Our target is an SMI1/KNR4 family protein from Pseudoalteromonas, with this sequence: MLTKRNDSYELNNSSIFELESFCRVKLPHSFIEFFRNNNGVAFEGLTYDIDNEERLIERTLLITNDSNLSDDIMQYEIKVVLAQIEERLTDNEDLVGAELLPFAHVFGGDFLCLNFKDSNIEPSVVLWDHNESDELSPAFVLVSDSFEAFVERL

We start from this 66-residue minibinder: SEMAEFFDKLGPRLEKYVEMLLNGEKLTDFQKRLAELIIYLFDKYGKTWPPEYAQTVKEYKKYSSQ

Structure prediction before any mutation:
């Protein structure tokens, strides 16, 4: 059971559709199910082993069309985060969709991302390294082969 | 404010893209996507933007249509 510092924000179908259209991907069913109860949620003590290191997951990003957000929450809205780091999420100057789509912030400044590089419908989960990533030079490590496998280990 | 600092980082990027278009340079598809994202965020969150960013958005829309 996840210990949450706030209630989940509403996840409506229009917000999902808009994000999928913008990113030219299909979000996995397991991702949508998880975000129905964990949209824009800060966690307490949520640890996860990644690359032989215990990491602390701070929060999920917020998927919403609502513009009436406080600054504290707005900074974690998924498209706001994308605007800040998208240049460091791909090495493809001709990208029109998403390769790495961030969905959770990890303490230290890293992000868990869906990785659509090999498939726009069946992504893996990776941890994007903010210190080692640079413009058009992303650095990341594999976390799980699928979002379903990622959630099974929470 | 944190959001004012955020928009202060985005505005110069969009201005750079407008300058490139005015000089006859072609934006990459990635640059076009980032510009569209910046405009989306200004439209969504930027009610009290400095007036120059509204003009920058107008110029981008004008010169990016091809």
């Amino acid at each position: 059971m996840l210990t949450k510092r706030n209630d989940s924000y509403e996840l409506n179908n229009s917000s999902i559709f808009e994000l999928e259209s913008f990113c030219r991907v299909k979000l996995p069913h397991s991702f949508i199910e998880f975000f129905r109860n964990n949209n824009g949620v800060a966690f307490e003590g949520l640890t996860y082993d990644i690359d032989n290191e215990e990491r602390l997951i701070e929060r999920t990003l917020l998927i919403t069309n609502d513009s009436n957000l406080s600054d504290d929450i707005m900074q974690y809205e998924i498209k706001v985060v994308l605007a800040q780091i998208e240049e460091r999420l791909t090495d493809n100057e001709d990208l029109v969709g998403a390769e790495l789509l961030p969905f959770a912030h990890v303490f230290g400044g890293d992000f868990l991302c869906l990785n659509f590089k090999d498939s726009n419908i069946e992504p893996s989960v990776v941890l994007w390294d903010h210190n080692e990533s640079d413009e058009l030079s992303p650095a990341f490590v594999l976390v799980s082969d699928s979002f379903e496998a990622f959630v099974e280990r929470l | 404010s944190e959001m004012a600092e955020f928009f202060d980082k985005l505005g110069p990027r969009l201005e750079k893209y407008v300058e490139m278009l005015l000089n006859g340079e072609k934006l990459t598809d990635f640059q076009k996507r980032l510009a569209e994202l910046i405009i989306y965020l200004f439209d969504k969150y930027g009610k009290t933007w400095p007036p120059e960013y509204a003009q920058t958005v107008k110029e981008y829309k004008k010169y990016s249509s091809q």

Every structure and every effect on binding that I describe is computed, not measured.

With our first candidate, L37I/L41D, binding is expected to fall far below that of the parent, the best design so far. In the parent, L37 lies against the target's F22, K79, L82 and A83, and L41 against its K79 and V80. The candidate cannot be placed reliably on the target. Burying an aspartate's charge is a plausible cost, though the isoleucine may also fit poorly.

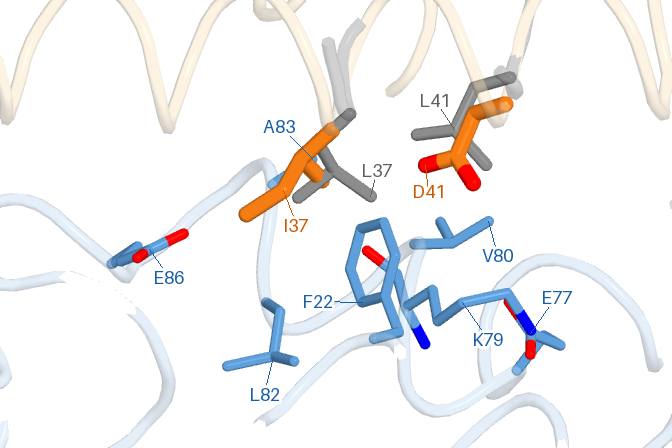
L37I/L41D is shown near the target's F22, K79, V80 and A83, with old side chains gray, new ones orange and target residues blue. These views use one predicted model apiece and draw its polar contacts as dashes; a bond that most other predictions lack is treated as absent in the text.

R33L probably leaves the binder holding on about as tightly as the parent. The arginine forms a salt bridge with the target's E86 and a hydrogen bond to its F22 backbone, whereas leucine only grazes them. The binder's L34 picks up contact with the target's E86, which may compensate. We keep the parent.

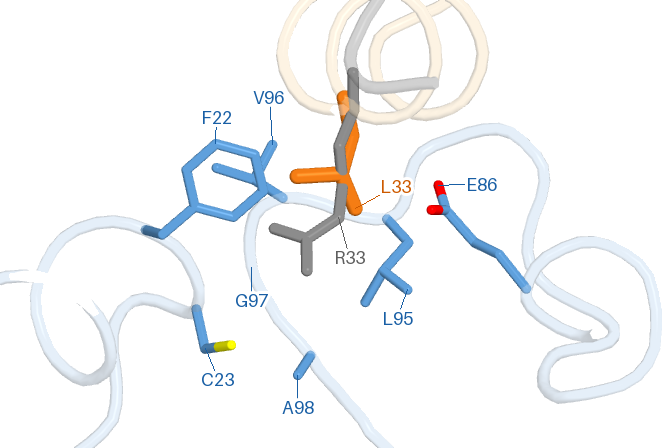
R33L is shown beside the target's F22, E86, L95 and G97.

The affinity of F6L/R33N is predicted to stay about level with the parent's. On the binder's first helix, F6 touches the target's V80, A83 and Q84; leucine reaches only Q84. The asparagine, on the second helix, just brushes the target's G97. Apparently neither large side chain is essential here, but neither swap is kept.

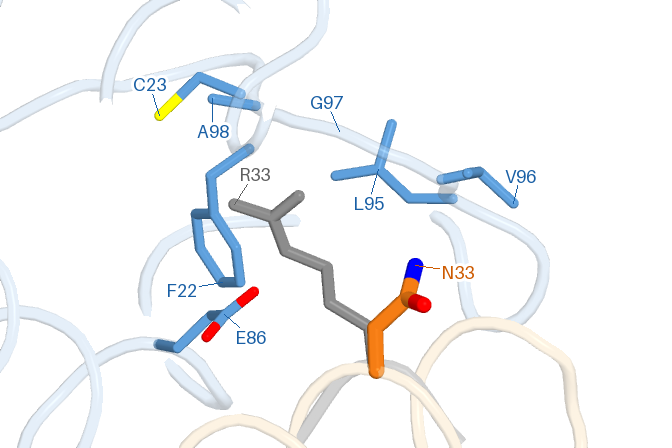
R33N appears with the target's F22, E86 and G97.

F30K/Y45L goes down as a probable weaker binder. The parent's F30 rests on the target's E86, E87, T90 and E93. Further along the second helix, Y45 meets the target's S67, L69, M74 and V80 and hydrogen-bonds to its E77. Losing either ring could matter, but with no trustworthy model of this complex, I can't say which does.

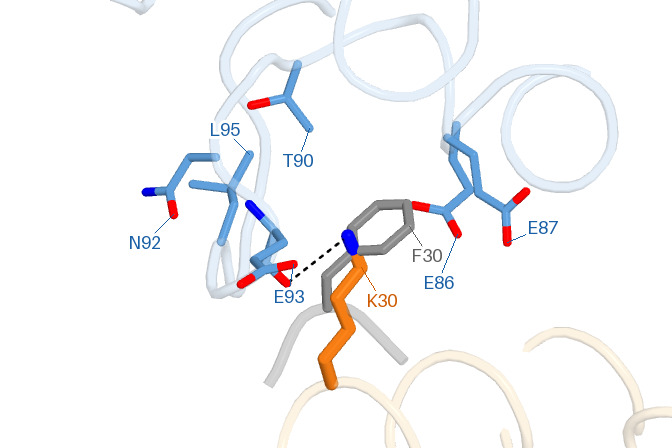
F30K is drawn among the target's E86, E87, T90 and E93.

Swapped into the parent, R13E/K44R is predicted to impair binding. The binder's R13 forms a salt bridge with the target's E87, and glutamate puts like charges together instead. At binder position 44, arginine trades lysine's salt bridge with the target's E77 for one with its E18, but comes close to its positive K79. Either repulsion could explain the loss.

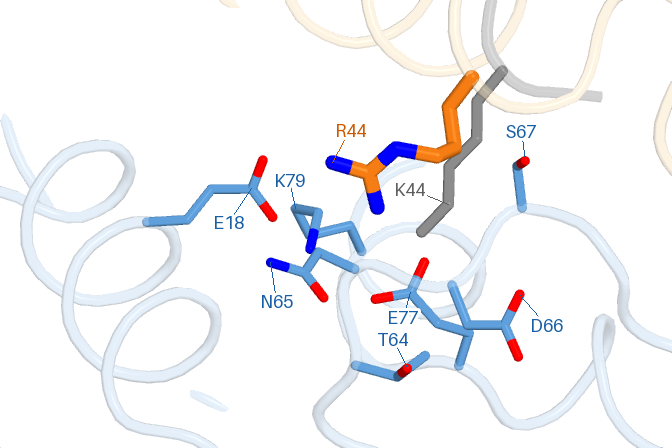
K44R is shown with the target's E18, N65, S67, E77 and K79.

With R33K/L41Y, we expect binding to decrease sharply relative to the parent. The candidate has no dependable bound structure, so we reason from the old contacts. Binder position 33 has tolerated leucine and asparagine, which points suspicion at the tyrosine: it may be too bulky for leucine's place against the target's K79 and V80.

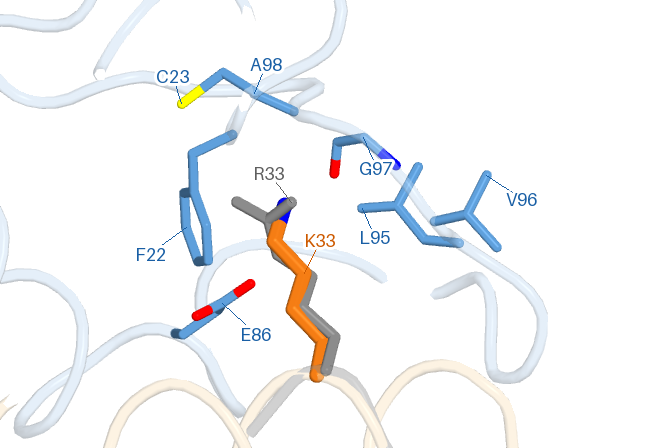
R33K is laid onto the parent's pose beside the target's F22, E86 and G97.

F30L/K44Q probably leaves the binder gripping the target much more tightly. Leucine keeps the packing against the target's T90 and E93 and the backbone hydrogen bond to E93, while letting go of its E86 and E87. Glutamine gives up the salt bridge with the target's E77 and hydrogen-bonds to its K79. A smaller hydrophobic group may suit the target's loop, and a neutral amide may suit a neighboring lysine, but this candidate doesn't separate those ideas. Both swaps go into the new parent.

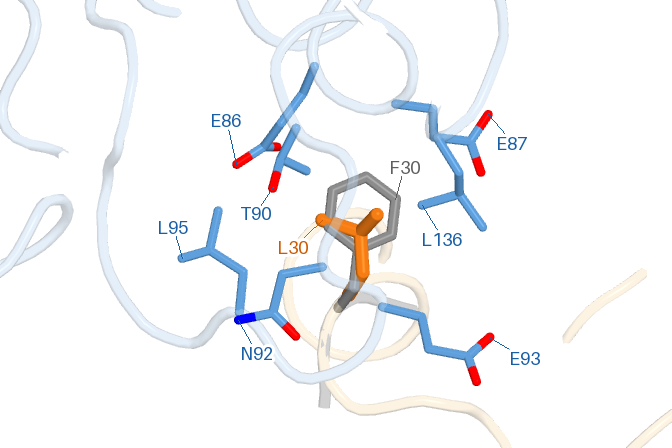
F30L is shown against the target's E86, E87, T90 and E93.

The predicted affinity of F6Y/T48W sinks far below this parent's. Tyrosine holds the target's Q84 but loses its V80 and A83. Tryptophan reaches the target's D71 and M74, where threonine has no lasting contact. Meanwhile, the binder's R33 loses the hydrogen bonds it makes in this parent to the backbone of the target's V96 and G97. Perhaps added bulk at one end unseats the other.

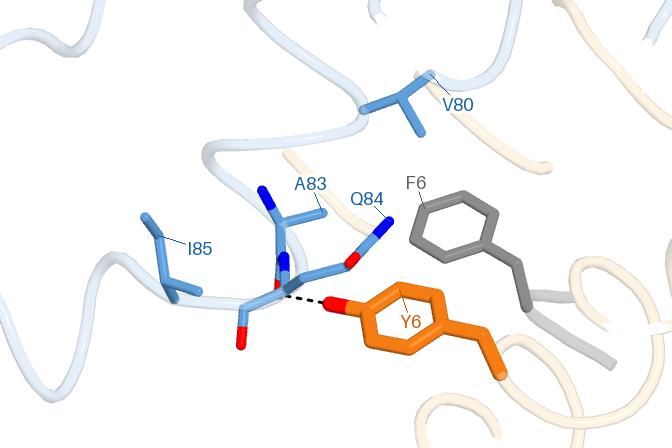
F6Y appears beside the target's V80, A83 and Q84.

I'd mark L30F/R33E as probably a worse binder. The whole pose moves: phenylalanine leaves leucine's site at the target's T90 and E93 for a patch including its F22, L82 and L95. Glutamate pairs with the target's R24, whereas arginine pairs with its E86. Reversing the charge next to that acidic residue may drive the move.

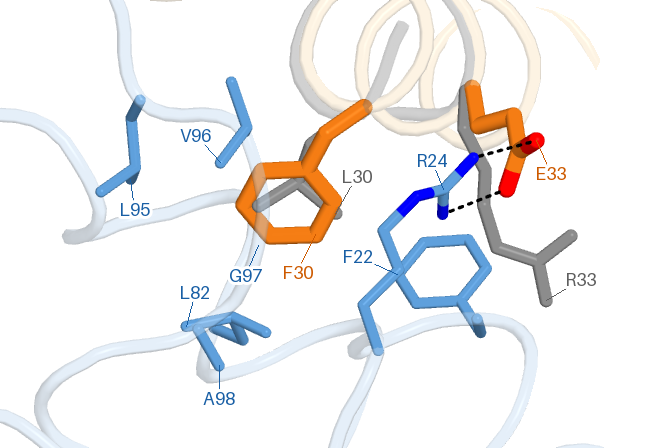
L30F/R33E is shown near the target's F22, R24, L82 and L95, with the old binder laid onto the new pose.

Put into the parent, E2D/L34E is expected to impair binding severely. The binder's E2 only skims the target's Q75, while L34 lies against the target's E87, and neither replacement holds a contact. I suspect the new glutamate, which brings negative charge toward an acidic surface, although we don't see it alone.

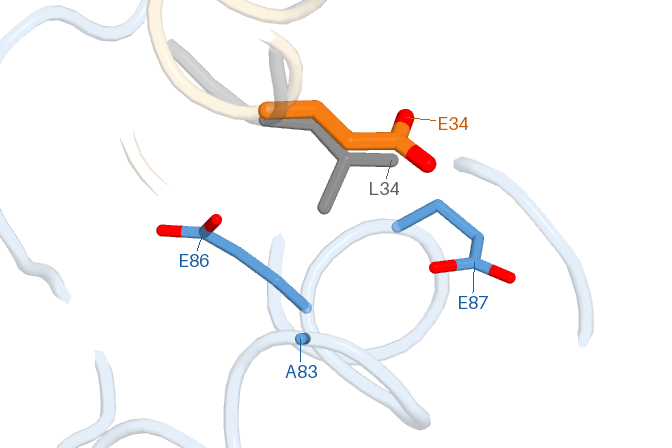
L34E is drawn with the target's A83, E86 and E87.

With D29R/Q44K, binding is expected to stay about level. Arginine removes the like-charge pairing between the binder's D29 and the target's D94, but loses touch with the target's V96. Lysine regains its salt bridge to the target's E77 in place of glutamine's bond to K79. These trades may cancel. The result hints that F30L matters more than K44Q, though D29R clouds the comparison. The parent stays.

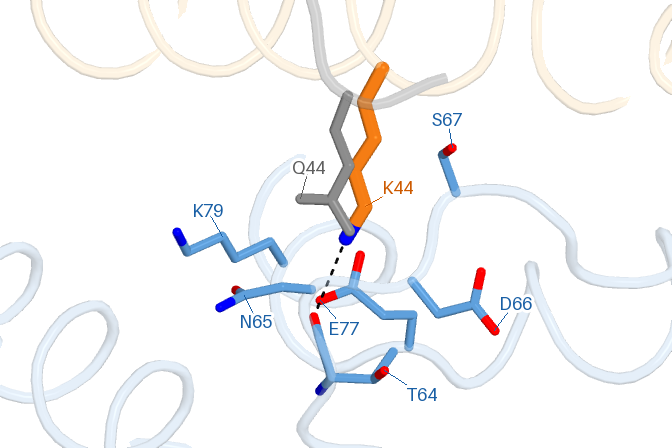
Q44K is shown among the target's T64, N65, S67, E77 and K79.

D29L/L41M probably leaves the binder attached far less tightly. The new leucine keeps the target's D94 but loses its V96, and methionine keeps the target's V80 but loses its K79. The binder's M3 also comes away from the target's D71, M74 and Q75. Shape may matter as much as hydrophobicity at binder position 41, but either swap could be responsible.

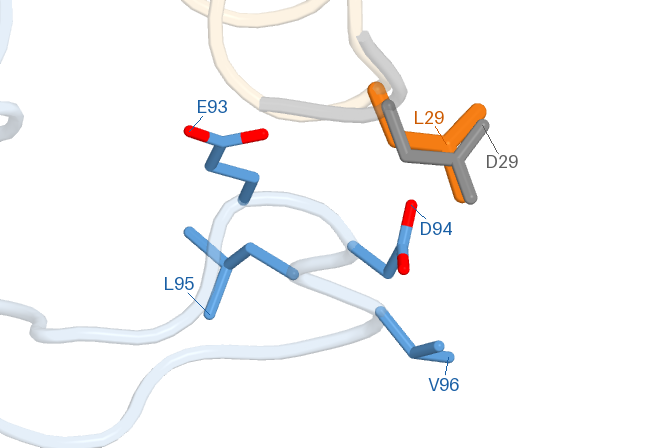
D29L appears next to the target's E93, D94 and V96.

The affinity of F7Y probably drops far below the parent's. The binder's F7 sits against the target's M74, and tyrosine loses that contact, while more distant ones slip too. The only addition is a hydroxyl, so I infer that this spot has little room for a polar tip on the ring.

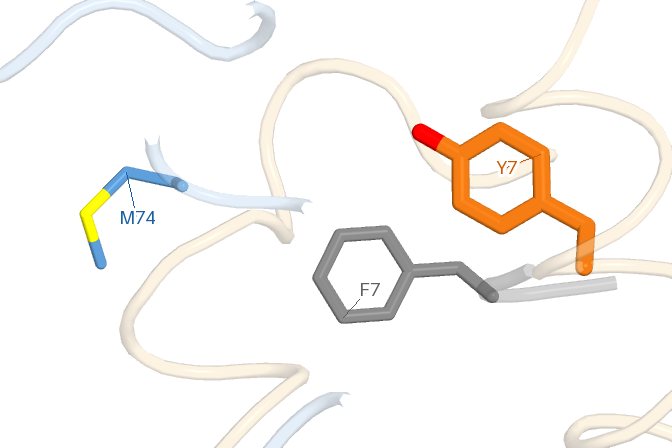
F7Y is shown with the target's M74.

L30N reads as a probable weaker binder. Asparagine preserves the backbone hydrogen bond with the target's E93 and adds a bond to its N92 backbone, but gives up leucine's packing on T90 and E93. The binder's R33 also loses its bonds to the target's V96 and G97. The new hydrogen bond seems not to repay those losses.

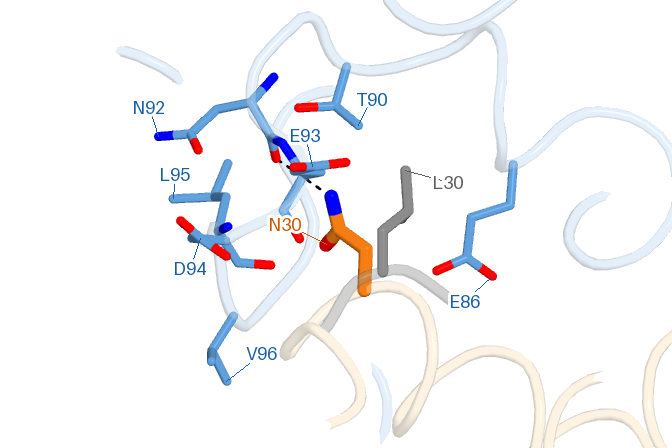
L30N is drawn beside the target's T90, N92 and E93.

Introduced into the parent, P12K/E36Q is predicted to boost binding greatly. Glutamine settles against the target's F22, where glutamate has no stable contact, and the binder's L30 now reaches the target's E86. Binder position 12 has no lasting contact before or after, but replacing proline may steady the first helix. Shedding negative charge may also suit this acidic target. We can't divide the credit, and both swaps carry forward.

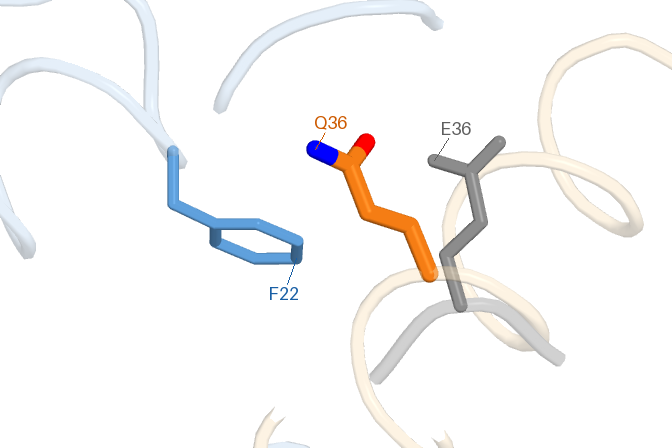
E36Q is shown beside the target's F22.

With F6D, binding is expected to increase over that new parent. Phenylalanine's packing against the target's V80 and Q84 gives way to a hydrogen bond from aspartate to Q84. Elsewhere, the binder's F7 reaches the target's V80, its L34 meets the target's A83, and its Y17 hydrogen-bonds to the target's E87. A smaller side chain may let these residues settle closer. We keep the swap.

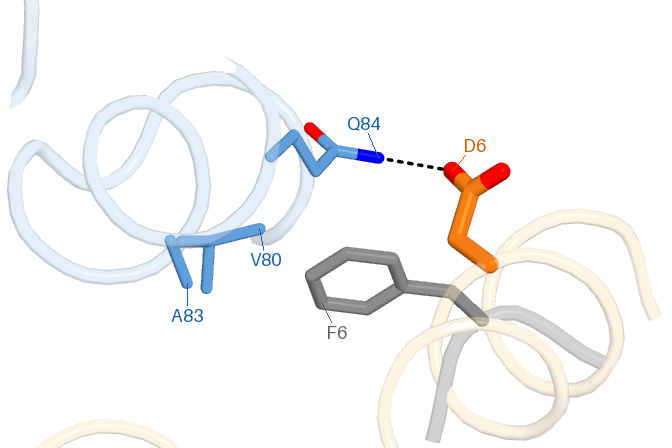
F6D appears with the target's V80, A83 and Q84.

The best design overall therefore carries F6D/P12K/F30L/E36Q/K44Q. Its interface is modelled with confidence, and it is predicted to bind far better than the start. Here is its sequence: SEMAEDFDKLGKRLEKYVEMLLNGEKLTDLQKRLAQLIIYLFDQYGKTWPPEYAQTVKEYKKYSSQ

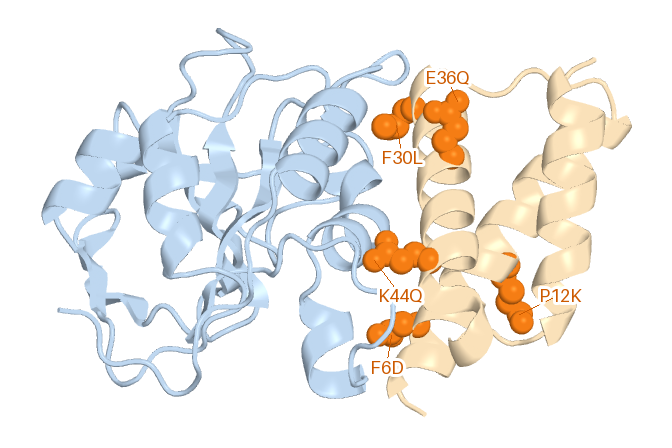
The whole final complex shows the target in pale blue and the binder in pale orange, with side chains that differ from the start as orange spheres.

So what does this target want? The predictions favor a hydrophobic face on the binder's second helix: L30 against the target's loop at T90 and E93, and L34, L37 and L41 along the target's K79 to E87 stretch. The binder's F7 and Y45 cover the target's M74 and V80. Single swaps support F7 and L30; the case for the others rests on contacts and paired swaps.

Around that core, the predictions favor a positive residue at binder position 13, facing the target's E87, and a small hydrogen-bonding aspartate at 6. The best design also has neutral glutamines at 36 and 44 and lysine instead of proline at 12, though none is tested alone. The binder's R33 is well connected, yet replaceable in the starting design.

The predictions argue against tyrosine at binder position 7 and asparagine at 30 and, less directly, against acids at 13, 33 or 34 and added bulk at 6 and 48 together. They also favor leaving the binder's L41 alone, since every candidate that replaces it is predicted to bind far worse.